The target is the ribosome-associated heat shock protein Hsp15 from Sphingomonadales, and the binder is a nanobody, numbered straight along the chain as shown.

Target: MRLDRFLFFIRLLKSRTQAQALLDQGRTRLDGRRVEKVSEPVRVGATITLPLRGAVRVIRVVSLPHRRGPAPEARACYEELGVDDPNGAA

Starting nanobody: QVQLVETGGGLVQPGGSLKLSCAASGSTDGIILMGWYRQAPGKQRELVATMSSKGSTYSEDSVKGRFTISRDNAKNTVYLQMNSLKPEDTAVYYCNAIARGYGIRHYWGQGTQVTVSS

Predicted complex (target, then binder):
């Protein structure tokens, strides 16, 4: 499954275009590698490090969604492993 | 900073066992994930198993039942017990850690060779 589609389906981004723009910043990592293509394949168990809204989030992929479903369905697809939030972690 | 040192690789016959160790040193209080990846010649690096600081684990289907990730009481060392080794397990095994502190940072060990051959 494409990384840009995954991020959109799990509701971390509001559109595929926003997901592509985030990934084009070059600050996202997938399994410890910098993401260079928005189409990078995502597998269950993968670890994603991504900047969102002033924080950096680390998530583990639990399942691959087949659609952009309701928020509870989206939230079940990943596990939050940690967050570096300068405003919250103070 | 976090430094990772892997040990325990080697040459083993099919069906044999090895136990890999990855010792983390330095600023280890911020570690949120440690785990093992492997890379065979001509292949992309692939996930093997990971353990979060809370103890939740993931293992790839190809190694479930044969490989077990564990850690020491201080949570600074993770282990990979590898049983029933097959030739397709031949690879360089890398330890990885993700830690917070001054931002989220990713650390890799130098790797340890595992060779399964008769």
């Amino acid at each position: 499954m494409r990384l840009d589609r995954f991020l959109f389906f799990i509701r971390l981004l509001k559109s595929r275009t926003q997901a592509q723009a985030l990934l084009d910043q070059g600050r996202t990592r997938l399994d410890g590698r910098r993401v260079e293509k928005v189409s990078e394949p995502v597998r269950v168990g993968a670890t994603i490090t991504l900047p969102l809204r002033g924080a950096v989030r680390v998530i583990r992929v639990v399942s691959l969604p087949h659609r952009r479903g309701p928020a509870p369905e989206a939230r079940a697809c990943y596990e939050e492993l940690g967050v570096d939030d300068p405003n919250g972690a103070a | 900073q976090v430094q990772l040192v892997e040990t325990g690789g080697g040459l083993v016959q099919p069906g044999g066992s090895l136990k890999l160790s990855c010792a983390a040193s330095g600023s280890t209080d911020g570690i949120i994930l440690m785990g093992w990846y492997r890379q065979a010649p001509g292949k992309q690096r692939e996930l093997v198993a990971t353990m979060s600081s809370k103890g939740s684990t993931y293992s790839e289907d190809s190694v479930k039942g044969r490989f077990t990730i564990s850690r020491d009481n201080a949570k600074n060392t993770v282990y990979l017990q590898m049983n029933s080794l097959k030739p397709e397990d031949t690879a360089v095994y890398y330890c990885n850690a993700i830690a917070r502190g001054y931002g989220i940072r990713h650390y890799w060990g130098q790797g340890t060779q595992v060779t399964v051959s008769s």

Nothing here has been tested at the bench: the structures and the binding outcomes alike are computed predictions.

### R100Y and G103L

Both mutations fall in CDR3 of the nanobody. Arg100 lies close to the target's Leu81, Gly82 and Val83 without making firm contact, while Gly103 uses its backbone to hydrogen-bond the target's Asp84. R100Y swaps a charged side chain for an aromatic one, and G103L adds bulk where there was none. The mutant is predicted to bind far worse than the starting design, which remains the current lead. The model gives no reliable placement for either new residue. Losing a positive charge near acidic Asp84 may hurt, but the two mutations can't be separated.

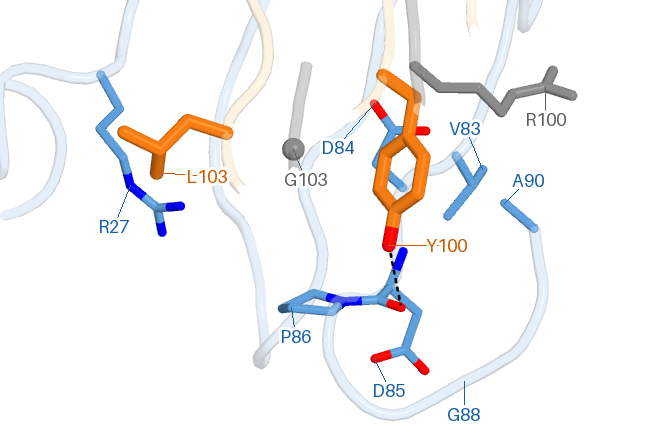
Close-up of R100Y and G103L, with the old side chains in gray, the new ones in orange and target residues including Val83, Asp84 and Asp85 in blue. In every panel, a dashed line is a polar contact in that particular model; only those that persist from model to model count as bonds in the text.

### L33K and H106Y

Leu33, in CDR1, packs against the target's Thr47 and Leu81. His106, in CDR3, rests on Arg29 and hydrogen-bonds Thr49. L33K brings in a long, charged side chain; H106Y brings in a larger aromatic ring. Together they are predicted to impair binding severely, so the starting design stays in the lead. Again the modelled pose is too uncertain to read contacts from. A plausible reason is that lysine places a charge against greasy Leu81, though H106Y could share the blame.

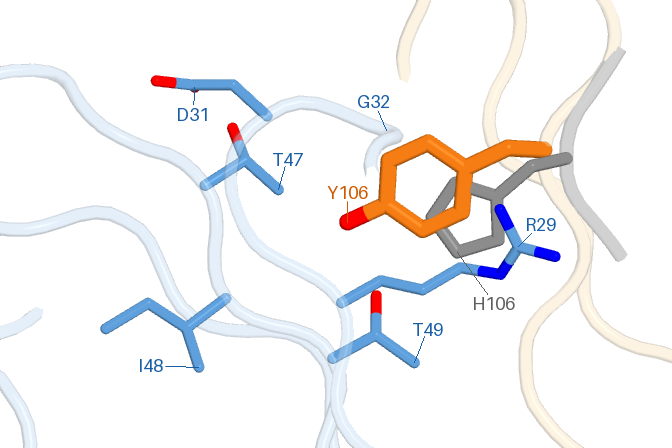
H106Y laid onto the earlier design's pose, near the target's Arg29, Asp31 and Thr49.

### L33F and I104V

Position 33 changes again, this time to a bulky aromatic residue. The second mutation trims Ile104, a CDR3 residue packed among the target's Thr49, Val56, Val58 and Asp84, down to the slightly smaller valine. This mutant too is predicted to bind far worse, and the lead is unchanged. No trustworthy pose emerges, so the contacts can't explain the result. Valine fills less space than isoleucine and phenylalanine more than leucine; either change in size might matter.

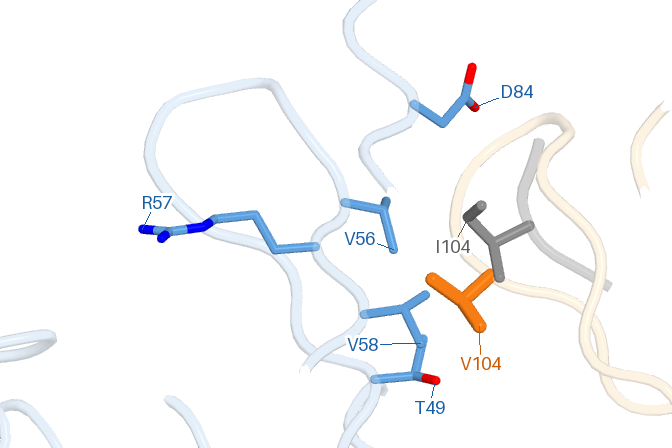
I104V laid onto the earlier design's pose, near the target's Thr49, Val56, Val58 and Asp84.

### I32L and H106Y

Ile32, in CDR1, packs on the target's Val58, and I32L only reshapes that greasy side chain. H106Y returns, replacing the histidine that touches Arg29 and Thr49. The pair is predicted to improve binding, and this mutant becomes the current lead, carrying Leu32 and Tyr106. Leu32 now reaches Leu81 and Gly82 as well as Val58. Tyr106 keeps the hydrogen bond to Thr49 and spreads over Arg29, Asp31 and Gly32, probably helped by its larger ring. Elsewhere, the Arg100 side chain gains a hydrogen bond to the backbone of Val83 and packs on Asp84, while Ile98 lets go of Val58.

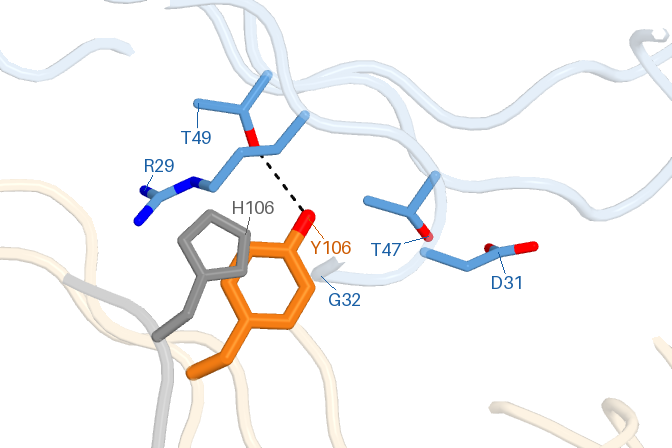
Close-up of H106Y beside the target's Arg29, Asp31, Gly32 and Thr49.

### S52V and R100L

Ser52, in CDR2, sits loosely near the target's Arg60, Glu79 and Leu81. Arg100 holds the backbone of Val83 through its side chain and packs on Asp84. Both mutations install greasy side chains. The mutant is predicted to bind far worse than the current lead, which stays in place. Val52 does pack on Leu81, and Leu100 still touches Asp84, but the hydrogen bond to Val83 is gone and Tyr58 no longer packs on Arg60. Leucine has no charge to offer Asp84, a likely part of the cost.

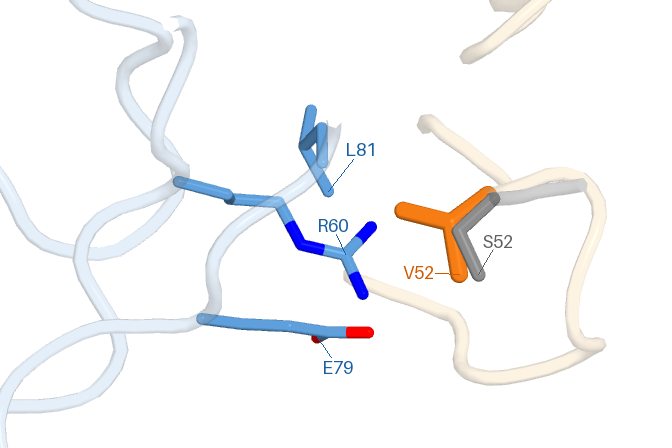
Close-up of S52V beside the target's Arg60, Glu79 and Leu81.

### L32I and S56D

L32I puts back the starting residue at a position that now packs on Val58, Leu81 and Gly82. S56D, in CDR2, replaces a serine that hydrogen-bonds Arg60 through both backbone and side chain, and Glu79 through its side chain. Binding is predicted to be far worse, and the lead holds. With no dependable pose, the cause stays open. Aspartate would suit Arg60 but puts a negative charge near Glu79, which may be the problem.

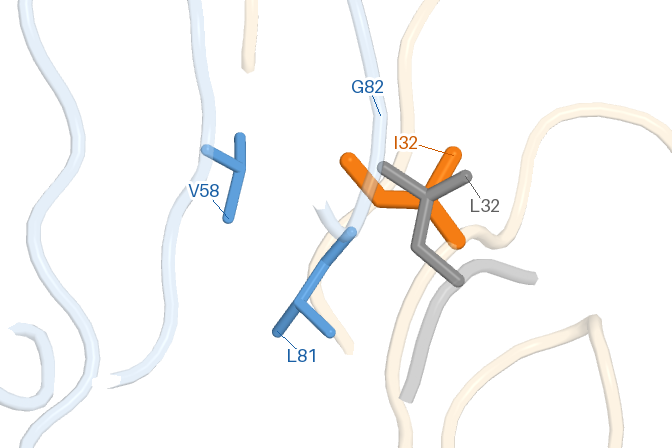
Close-up of L32I near the target's Val58, Leu81 and Gly82.

### L33Q and Y102R

In the current lead, Leu33 packs on the target's Leu81. L33Q exchanges it for a polar side chain of similar length. Tyr102, in CDR3, has no lasting contact with the target, and Y102R makes it positively charged. This mutant is predicted to bind better and takes over as the current lead, so Gln33 and Arg102 join Leu32 and Tyr106. Gln33 still packs on Leu81 and now hydrogen-bonds Thr47 and Arg60, as a polar but uncharged group can. Arg102 finds no steady partner, and Ser56 loses its backbone hydrogen bond to Arg60.

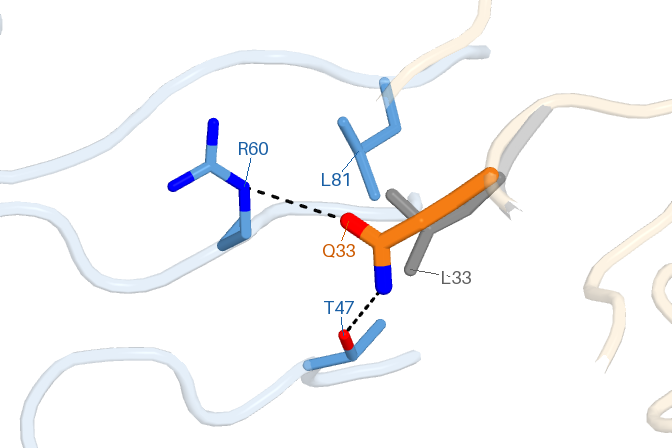
Close-up of L33Q beside the target's Thr47, Arg60 and Leu81.

### S52T and R105P

Ser52 makes only loose contact with the target's Glu79 and Leu81, and S52T adds a methyl group there. Arg105, in CDR3, has no steady contact, and R105P replaces it with a rigid, uncharged residue. The mutant is predicted to bind worse, so the lead stays as it was. Thr52 and Pro105 gain only glancing contacts, the latter with Arg29. The backbone of Gly103 picks up a hydrogen bond to Arg29, but Leu32 loses Val58, Gln33 loses its bond to Arg60, and Arg100 no longer packs on Asp84. Those losses fit the result, without showing which mutation caused them.

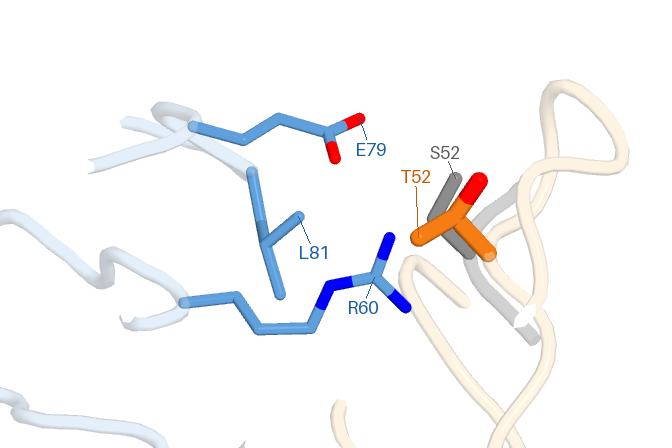
Close-up of S52T near the target's Arg60, Glu79 and Leu81.

### S52T and K54R

S52T comes back, now beside K54R, which trades one positive side chain for another in CDR2. Lys54 lies near the target's Glu80 with little real contact. This mutant is also predicted to bind worse than the current lead, which is kept. Thr52 packs on Leu81, and the Ser56 backbone regains its hydrogen bond to Arg60, yet Gln33 loses its own bond to Arg60, and Arg54 settles nowhere in particular. The lost Gln33 bond may count against the mutant.

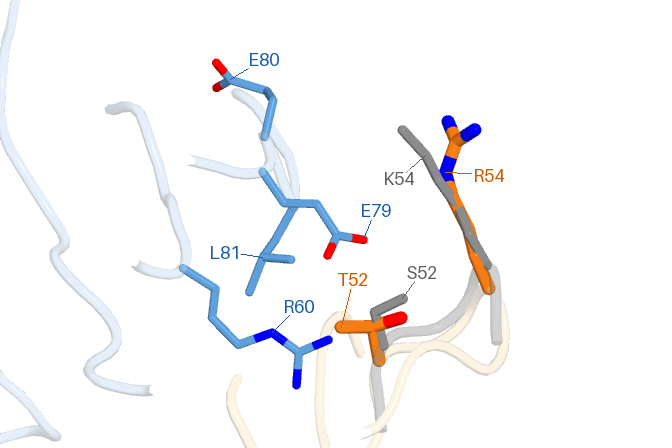
Close-up of S52T and K54R near the target's Arg60, Glu79, Glu80 and Leu81.

### A99H and Y107F

Both mutations are in CDR3, at positions with no steady contact with the target. A99H adds an aromatic, polar ring; Y107F removes a hydroxyl. Predicted binding is essentially unchanged, and the current lead is kept. Neither His99 nor Phe107 finds a partner on the target, which fits the flat result.

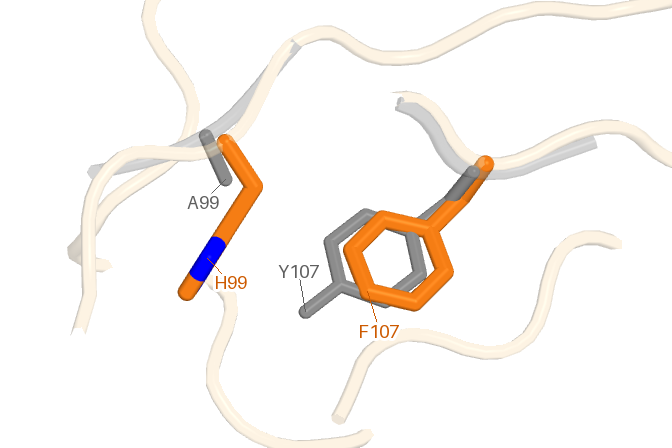
Close-up of A99H and Y107F, with no target residue near enough to be drawn.

### K54R and A99H

Here K54R, at the position near Glu80, is paired with A99H, at the position without target contact. The mutant is predicted to bind about as well as the current lead, which again stays. The Arg54 side chain hydrogen-bonds the backbone of Glu80, and the Ser56 backbone bonds Arg60, but these extras bring no predicted gain. Since K54R is tolerated here, S52T looks the likelier culprit in the earlier mutant that combined the two.

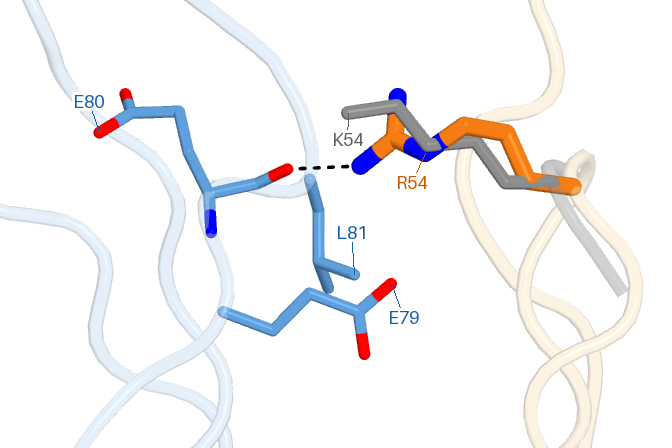
Close-up of K54R beside the target's Glu79, Glu80 and Leu81.

### D29S and Q33L

Asp29, in CDR1, has no steady contact with the target. Gln33 hydrogen-bonds Thr47 and Arg60 and packs on Leu81; Q33L restores the starting leucine. The mutant is predicted to bind worse, and the lead doesn't change. Leu33 keeps only its packing on Leu81, since it can't form the side-chain hydrogen bonds, and that is the probable cost. Ser29 touches nothing. Tyr106 also loses its packing on Asp31, though the Ser56 backbone gains a bond to Arg60.

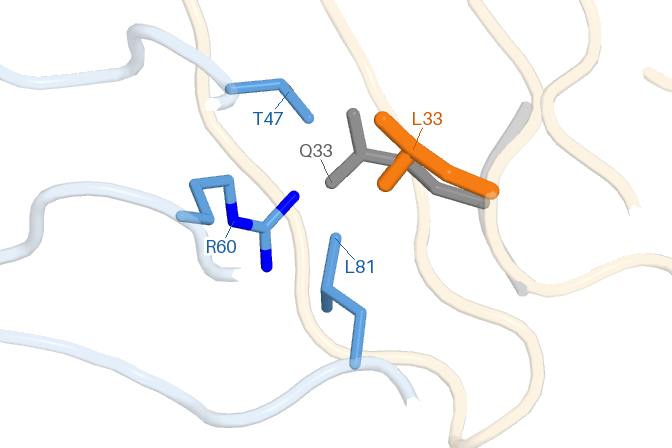
Close-up of Q33L beside the target's Thr47, Arg60 and Leu81.

### S52H and G101H

Histidine replaces two small residues: Ser52, loosely placed by Glu79 and Leu81, and Gly101, a CDR3 residue that just brushes Asp84. Binding is predicted to be far worse, leaving the current lead in place. The pose is too unsure to show contacts. Histidine is much bulkier than serine or glycine, so crowding is a reasonable guess at either site.

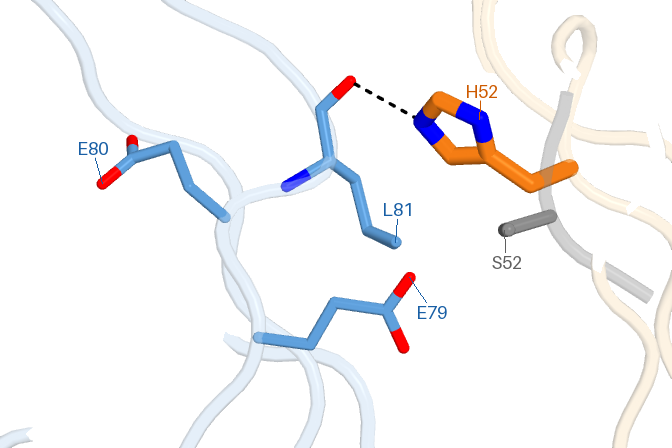
Close-up of S52H near the target's Glu79, Glu80 and Leu81.

### Q33R and S52T

Q33R replaces the glutamine that bonds Thr47 and Arg60 with a positively charged side chain, while S52T appears once more. The pair is predicted to impair binding badly, and the lead stands. No dependable pose is available. S52T came with smaller predicted losses in its earlier pairings, so Q33R probably adds harm of its own, perhaps because it sets one positive charge near another at Arg60.

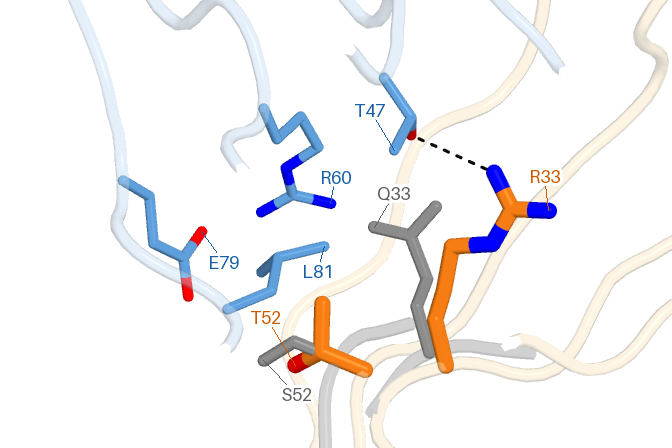
Close-up of Q33R and S52T near the target's Thr47, Arg60, Glu79 and Leu81.

### S56Y and R100S

Ser56 hydrogen-bonds the target's Arg60 and Glu79, and S56Y puts a large aromatic ring in its place. R100S cuts the long arginine, which bonds the backbone of Val83 and packs on Asp84, down to a short, neutral residue. The mutant is predicted to bind far worse, and the lead is retained. Tyr56 packs on Glu79 without the hydrogen bonds, Ser100 hardly meets Asp84, and Gln33 loses Arg60. Serine is probably too short to replace what Arg100 did, but S56Y may be as much to blame.

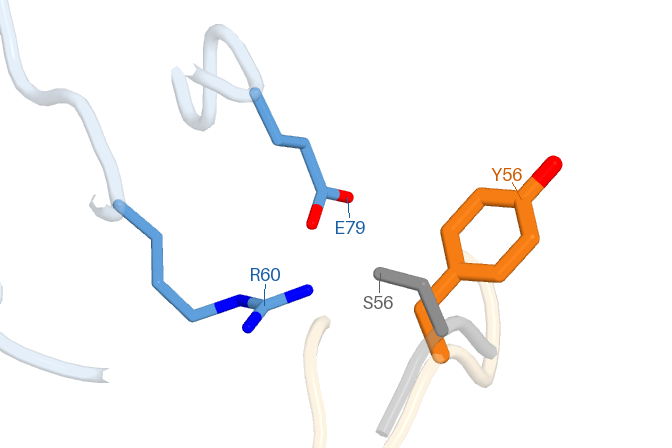
Close-up of S56Y beside the target's Arg60 and Glu79.

### A99H and R105P

Two familiar mutations meet for the first time, at CDR3 positions that have no steady target contact in the current lead. The mutant is predicted to bind better and becomes the new lead, adding His99 and Pro105. His99 still touches nothing, and Pro105 only skims Arg29. The Gln1 backbone now bonds that of Ala90, the Arg100 backbone bonds that of Asp85, and Ile98 packs on Val58. In exchange, Leu32 loses Val58, and the Arg100 side chain gives up Val83 and Asp84. Removing a positive charge near Arg29 may help, but R105P was never tried alone.

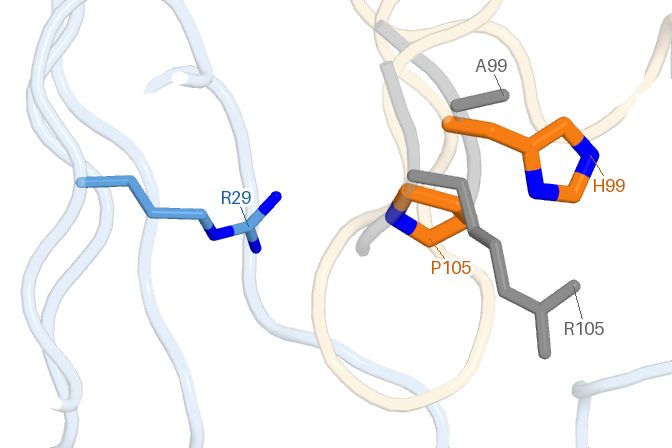
Close-up of R105P and A99H near the target's Arg29.

### The final design

This last lead is the best of the series, predicted to bind far better than the starting nanobody. It carries I32L, L33Q, A99H, Y102R, R105P and H106Y.

Final nanobody: QVQLVETGGGLVQPGGSLKLSCAASGSTDGILQMGWYRQAPGKQRELVATMSSKGSTYSEDSVKGRFTISRDNAKNTVYLQMNSLKPEDTAVYYCNAIHRGRGIPYYWGQGTQVTVSS

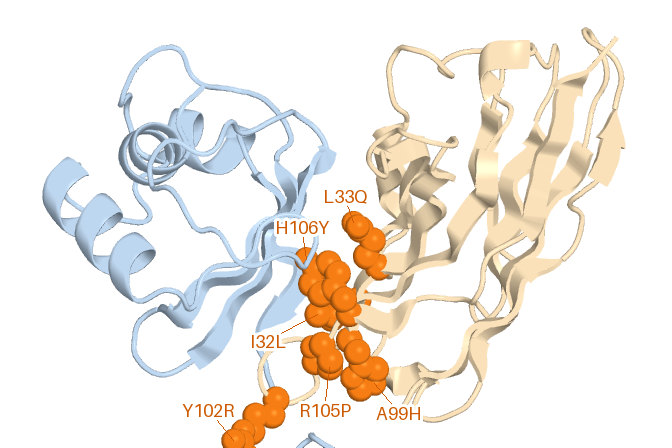
The whole final complex, with the target in pale blue, the binder in pale orange and the side chains that differ from the start as orange spheres.

### What this target wants from a binder

The predictions favor a polar, uncharged side chain at position 33, long enough to bond Arg60 while packing on Leu81. Glutamine does this; leucine appears weaker, and lysine, arginine and phenylalanine all came with large predicted losses, though always beside a second mutation.

At 106, they favor tyrosine, which covers Arg29, Asp31 and Gly32 and bonds Thr47 and Thr49. At 32 and 104, greasy side chains suit the patch around Val58 and Leu81, with leucine at 32 and isoleucine at 104 the best supported choices.

Small residues look safest at 52 and 56, where serine bonds Glu79 and, from 56, Arg60 too. Every replacement tried there came with a predicted loss. Glycine also seems worth keeping at 101 and 103.

Arginine is favored at 100, since tyrosine, leucine and serine all accompanied large losses. In the final model, however, only its backbone bonds the target, so the side chain's role is unsettled. Arg102 ends up bonding Asp85 through its backbone and packing on Pro86.

What to avoid, as far as these predictions go, is extra positive charge near Arg60, bulk in the tight CDR2 positions, and the loss of arginine at 100. Positions 99 and 107 seem to have little influence by themselves.